# Reshaping a minibinder against YraA

The target was the putative cysteine protease YraA.

Target sequence: MSKKILIIAGDAVEALEIYYPYFRVLEEGFGAVIASPNKKVLRTVVHDFEGWETYTEKPGYQLESHISFVDVVPTQYDGLIIPGGRAPEYIRLDENIPRIVGHFLEAGKPVGVICHAALVLSALNDKKYFQGRTMTAYTACSLDVESLGATYTKETLHVDNNIVSGHAWPDLPGFMREFLKLVRK

Starting minibinder: GEETFTQTYKGKEYTVKIVKNDDGTYTFTITNDDFDYTLTVPSGFAYPYIEKFKDPEMFKSYMKYNFDR

Co-folded model of the target and the binder:
């Protein structure tokens, strides 16, 4: 048996937040598939905070996605990871996102969201998914979490049943540890 | 520069120190009588750690998930 994890991303995904989960899933002996709006070489970014009251980005490594969103068959996957960066703000507009993300939430399958990934959840456009739920996210996304109908917990890491949420890339080790615990159940 | 302040977790007090070193790296220390943790990172990596260690709720969460296993 081999579990298979879907990672949804795009250009400007945070480099650590896509690479660490990708390799950590492979280390577990599971399959890892990176999907993006169109199959391409993704241009990752690294956050740069020096001298800014928020952040900007520098180019990171390039990473080839395996499949486009339109070709994702969500029932083939045992869990979903959504990395942050700038990618969430635009990939959430893809018409396939509600069916992909909605599947994992409706099926009660593990979903990991870190940093700005909470923005992707807004694509579901139905408060039923998040009412009564609790999660963290990058601090600047706290209002977006609350707009979903969830409660922002202001934590580095949070586990609510099938949803594991993380604040930022320093939290990746704990984030993946908790996510994989759910997948292994 | 250098900042030193206190945080609390599970009824214990911790001294937190944040130092920007001459080479541009940041060193964070979290200490009390029974605990000693040090982390040095490049300046571009520092902000998320500064945020976590200065906010009392994030500090508690960081301690829980990184040291309470």
């Amino acid at each position: 048996m081999s579990k298979k994890i879907l990672i949804i991303a795009g250009d400007a995904v945070e480099a650590l937040e896509i690479y660490y989960p990708y390799f950590r899933v492979l280390e577990e002996g599971f399959g890892a598939v990176i999907a993006s709006p169109n199959k391409k070489v993704l241009r990752t970014v690294v956050h740069d905070f020096e001298g800014w009251e928020t952040y900007t980005e520098k180019p990171g490594y390039q990473l080839e996605s395996h499949i486009s969103f339109v070709d994702v068959v969500p029932t083939q996957y045992d869990g979903l990871i959504i990395p942050g960066g700038r990618a969430p703000e635009y990939i959430r507009l893809d018409e396939n996102i509600p069916r992909i993300v909605g599947h994992f939430l409706e099926a009660g399958k593990p979903v990991g969201v870190i940093c700005h990934a909470a923005l992707v959840l807004s694509a579901l456009n139905d408060k039923k998914y998040f009412q009564g739920r609790t999660m963290t996210a990058y601090t600047a996304c706290s209002l977006d979490v609350e707009s979903l109908g969830a409660t922002y917990t202001k934590e580095t890491l949070h586990v609510d049943n099938n949803i594991v949420s993380g604040h930022a890339w320093p939290d990746l080790p704990g984030f993946m540890r908790e996510f994989l615990k759910l997948v292994r159940k | 520069g250098e900042e030193t302040f206190t945080q609390t977790y599970k009824g214990k007090e911790y001294t937190v120190k944040i130092v920007k070193n001459d080479d541009g790296t940041y060193t964070f220390t979290i200490t009390n009588d029974d605990f000693d943790y040090t982390l040095t990172v490049p300046s571009g990596f520092a902000y998320p750690y500064i945020e976590k260690f200065k906010d009392p709720e994030m500090f508690k969460s960081y301690m829980k998930y990184n040291f309470d296993r």

All structures and binding changes described here were computed by a structure prediction model, not measured.

## 1. Position 69

The first candidate changed R to Y at position 69, in the binder's terminal loop, and predicted affinity rose. The arginine had sat against the target's R177, putting like charges together. Tyrosine kept that contact without the charge, probably relieving repulsion, although binder K20 lost a salt bridge to target E50. This design became the baseline.

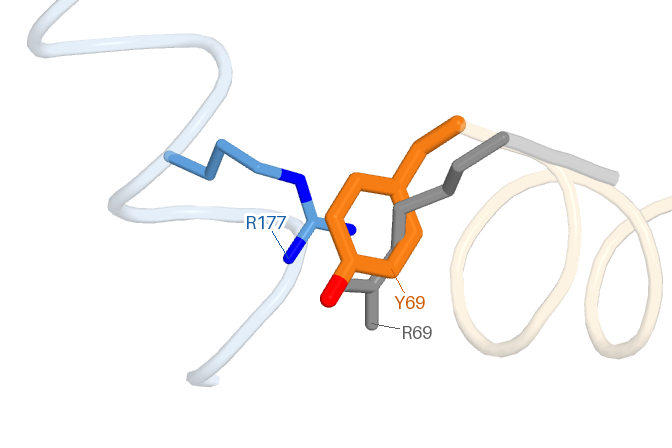
R to Y at position 69, with the old side chain in gray, the new one in orange and target R177 in blue. These views use one predicted model apiece and draw its polar contacts as dashes; the description keeps to bonds found in a majority of the models.

## 2. Positions 52 and 65

Together, K to L at position 52 in helix 1 and Y to N at position 65 in helix 2 were computed to be favorable. Leucine gave up lysine's salt bridge to target D171 and hydrogen bond to H167, but nestled against target T156, H167 and P170. Asparagine stayed beside target L157 and added a hydrogen bond to T156. Either substitution could have driven the gain, and both were kept.

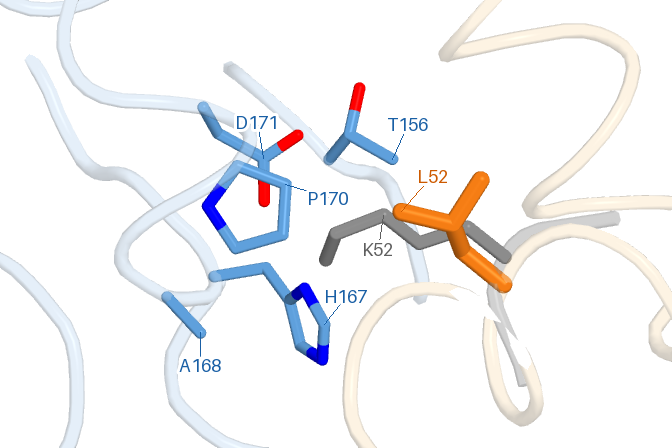
K to L at position 52, near target T156, H167, P170 and D171.

## 3. Positions 45, 48 and 52

Helix 1 received F to W at position 45, P to H at position 48 and L to Y at position 52. The modelled interaction got stronger. Tryptophan leaned on target W169, while histidine kept proline's contacts and also reached target Y138. Tyrosine retained leucine's neighbors and hydrogen-bonded to target D171. Fuller coverage of this patch may explain the gain, and all three joined the baseline.

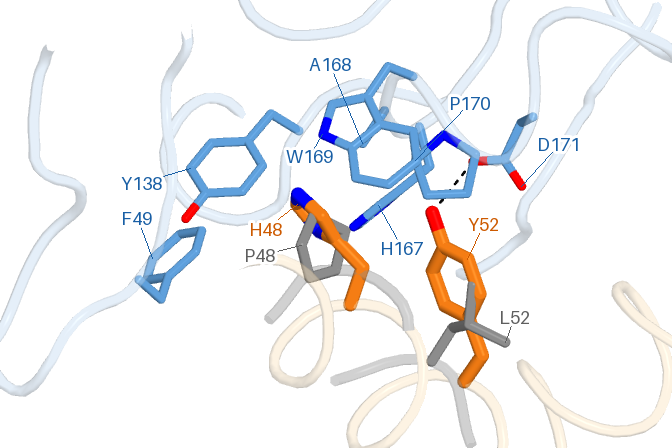
P to H at position 48 and L to Y at position 52, with target Y138, H167, W169, P170 and D171.

## 4. Positions 45 and 65

With W to F at position 45 and N to H at position 65, predicted affinity stayed about level. The smaller aromatic ring still met target W169. Histidine traded asparagine's hydrogen bond to target T156 for one to the backbone of L157. Both replacements apparently did comparable jobs, and the baseline stayed as it was.

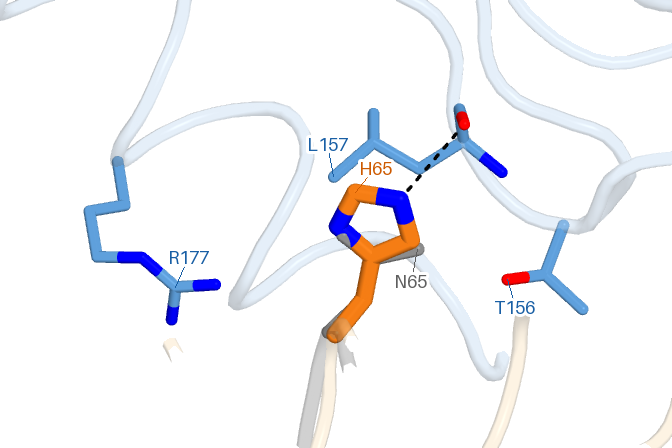
N to H at position 65, beside target T156, L157 and R177.

## 5. Positions 65 and 69

Pairing N to H at position 65 with Y to R at position 69 weakened the modelled interaction. Histidine bonded as in the previous candidate, but arginine found no steady partner where tyrosine had rested against target R177. Given the first candidate's result, the restored positive charge was the likelier cause. Neither substitution was kept.

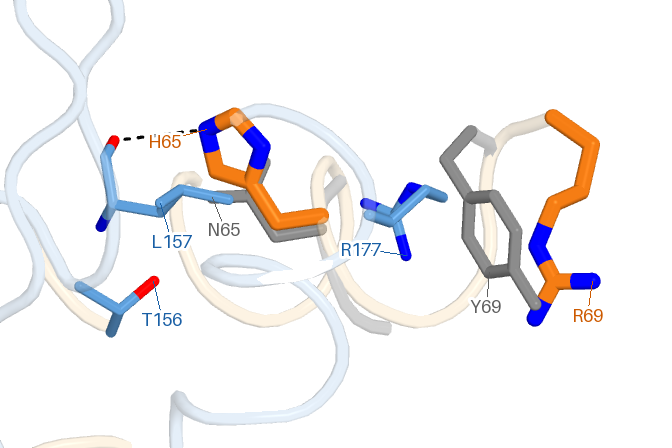
N to H at position 65 and Y to R at position 69, with target T156, L157 and R177.

## 6. Position 44

G to S at position 44, in helix 1, was computed to be roughly neutral. Glycine's backbone had hydrogen-bonded to that of target F49, whereas serine's backbone bonded to target E50, which also gained a bond from binder S43. The exchange seemed to balance out, and the baseline kept glycine.

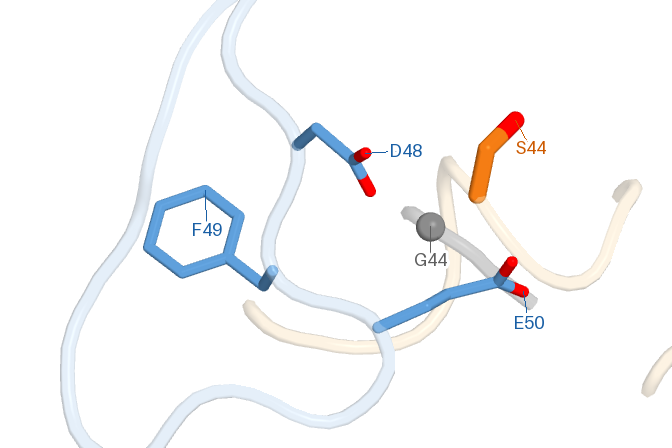
G to S at position 44, alongside target D48, F49 and E50.

## 7. Positions 45 and 65

The next candidate combined W to M at position 45 with N to T at position 65, and predicted affinity hardly moved. Methionine still lay against target W169, suggesting that a long hydrophobic side chain could stand in for a ring. Threonine preserved the hydrogen bond to target T156. The baseline was unchanged.

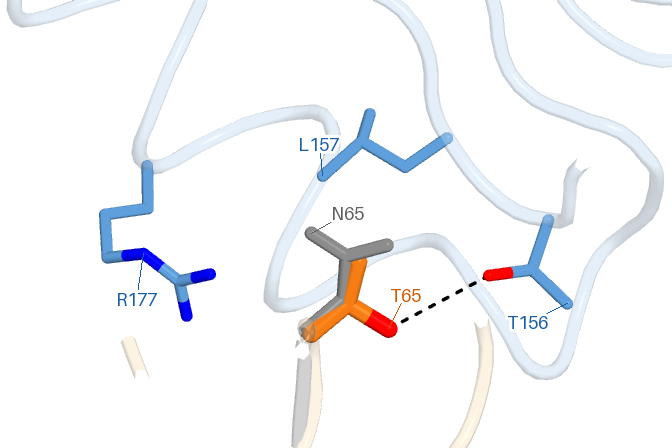
N to T at position 65, near target T156, L157 and R177.

## 8. Positions 45 and 65

After W to T at position 45 and N to I at position 65, predicted affinity fell sharply. Threonine still touched target W169, though with less surface to offer. Isoleucine remained beside target L157 but had no polar group for T156, and the backbone hydrogen bond to target R177 vanished too. Either change might have been responsible, and both were discarded.

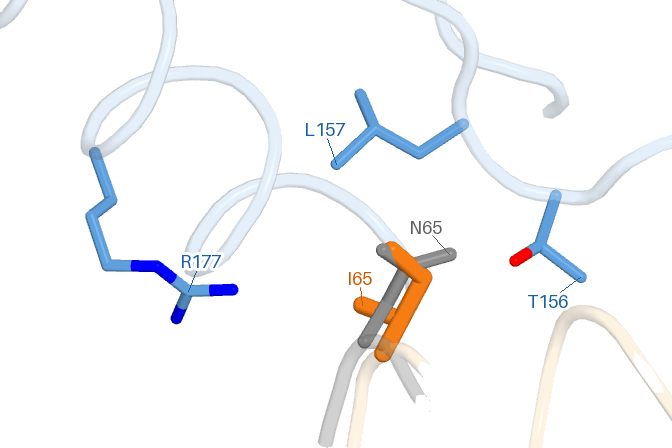
N to I at position 65, near target T156, L157 and R177.

## 9. Position 62

On its own, Y to G at position 62 in helix 2 made the modelled interaction much weaker. Tyrosine had pressed against target T156, which glycine hardly reached. Removing the ring probably left a gap, and glycine's flexibility may also have loosened the helix. The baseline retained tyrosine.

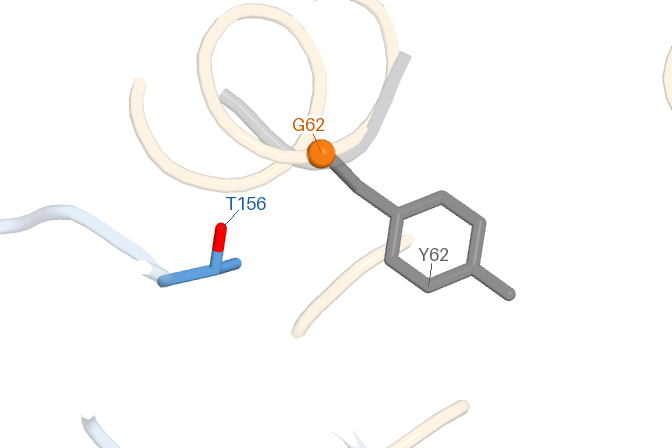
Y to G at position 62, opposite target T156.

## 10. Positions 45, 48 and 52

W to L at position 45, H to L at position 48 and Y to T at position 52 were jointly computed to be unfavorable. Binder L45 still met target W169, while binder L48 gained target F49 but lost Y138 and A168. Threonine only grazed target T156 and H167, with no bond to D171. The shorter reach plausibly mattered, though no single substitution could be blamed. None was carried forward.

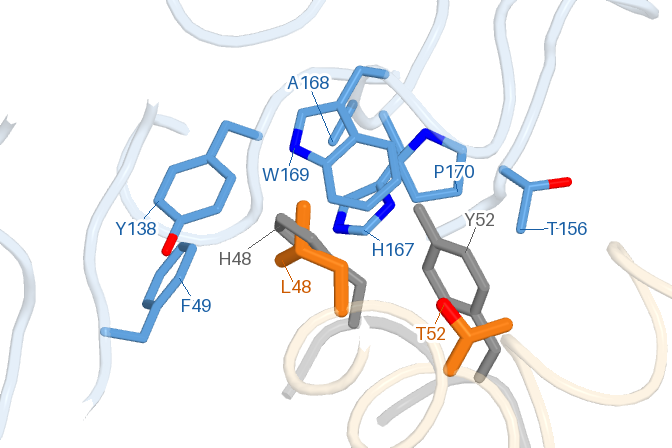
H to L at position 48 and Y to T at position 52, with target F49, Y138, T156, H167 and W169.

## 11. Positions 45, 52 and 69

This candidate carried W to F at position 45, Y to D at position 52 and Y to R at position 69. Predicted affinity fell steeply. The binder could not be placed reliably, so there were no new contacts to interpret. In the baseline's arrangement, aspartate would have faced target D171 and arginine target R177, making charge repulsion a reasonable guess. The candidate was set aside.

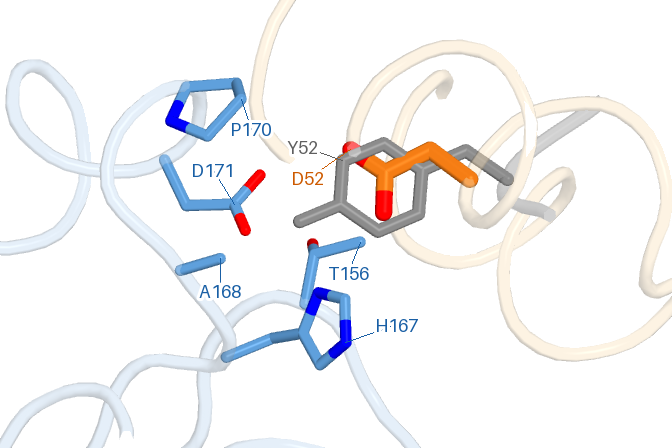
Y to D at position 52, with target T156, H167, P170 and D171.

## 12. Positions 47 and 57

Y to Q at position 47 in helix 1, together with E to K at position 57 in helix 2, strengthened the modelled interaction. Glutamine maintained tyrosine's contact with target F49. Glutamate had only brushed target K154, whereas lysine hydrogen-bonded to the backbone of target T153. Elsewhere, binder H48 reached target F49, and binder Y52 replaced E51 as the hydrogen-bond partner of target H167. The gain could not be assigned to either substitution alone, and both entered the baseline.

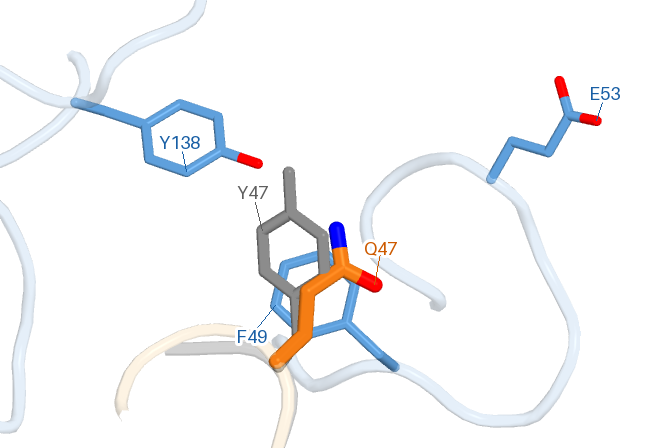
Y to Q at position 47, near target F49, E53 and Y138.

## 13. Positions 48, 52 and 62

The combination of H to V at position 48, Y to H at position 52 and Y to H at position 62 was computed to be strongly unfavorable. Valine kept target W169 and P170 but lost histidine's wider contacts, including a hydrogen bond to target Y55. Binder H52 no longer reached target P170 or D171, and binder H62 scarcely met target T156. Smaller side chains apparently left the interface underfilled, and none was retained.

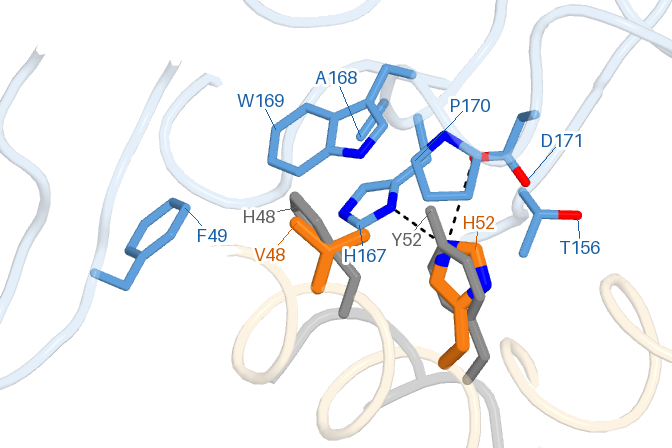
H to V at position 48 and Y to H at position 52, with target F49, H167, W169, P170 and D171.

## 14. Positions 47 and 61

When Q to I at position 47 accompanied S to A at position 61 in helix 2, predicted affinity dropped sharply. Serine had hydrogen-bonded to the side chain and backbone of target T156, and alanine lacks its hydroxyl. That loss was one possible cause, but the modelled placement was too uncertain to show new contacts, and isoleucine could have contributed. The baseline stood.

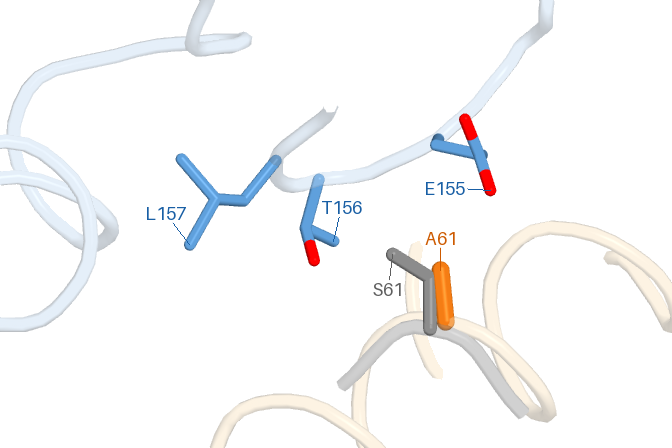
S to A at position 61, with target E155, T156 and L157.

## 15. Positions 49 and 52

In helix 1, Y to N at position 49 and Y to S at position 52 left the modelled interaction far weaker. Asparagine only skimmed target P170, where tyrosine had rested. Serine fell short of the hydrogen bonds to target H167 and D171. Lost aromatic bulk and reach were the likely explanation, and neither substitution was kept.

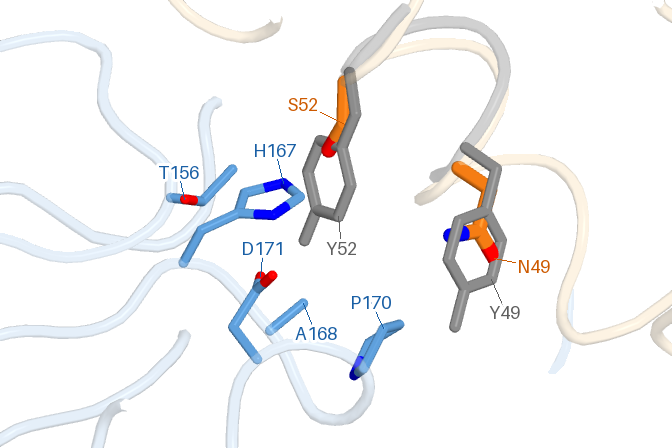
Y to S at position 52 and Y to N at position 49, with target T156, H167, P170 and D171.

## What YraA wants from a binder

Candidate 12 was the best overall, with predicted binding far stronger than at the start. Its substitutions gave the binder W45, Q47, H48, Y52, K57, N65 and Y69.

Final sequence: GEETFTQTYKGKEYTVKIVKNDDGTYTFTITNDDFDYTLTVPSGWAQHYIEYFKDPKMFKSYMKNNFDY

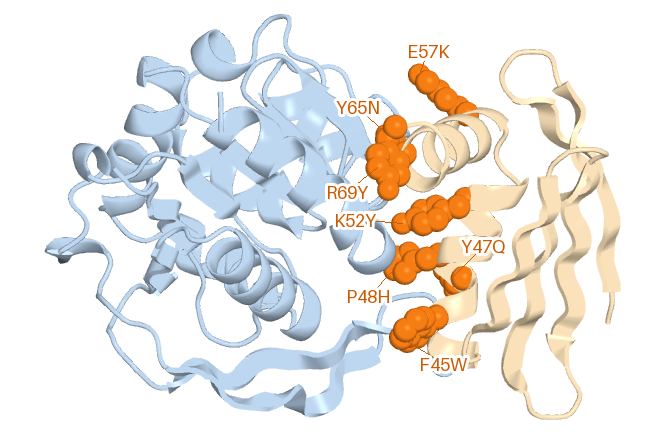
The final complex, with the target in pale blue, the binder in pale orange and side chains that differ from the start as orange spheres.

On binder helix 1, the predictions favored a sizable hydrophobic residue at 45 against target W169, histidine at 48 among the target's aromatic residues, and tyrosine at 52 reaching target H167 and D171. They also supported keeping tyrosine at 49, and pairing glutamine at 47 with lysine at 57.

On helix 2, they favored keeping serine at 61 and tyrosine at 62 against target T156, with a hydrogen-bonding side chain at 65. At binder position 69, neutral tyrosine was preferred to arginine beside target R177.

The predictions argued against shrinking the binder's aromatic side chains at 48, 52 and 62, removing polar groups near target T156, and placing like charges together. Among these preferences, only those at 62 and 69 were tested alone, so the rest remain inferences from combined substitutions.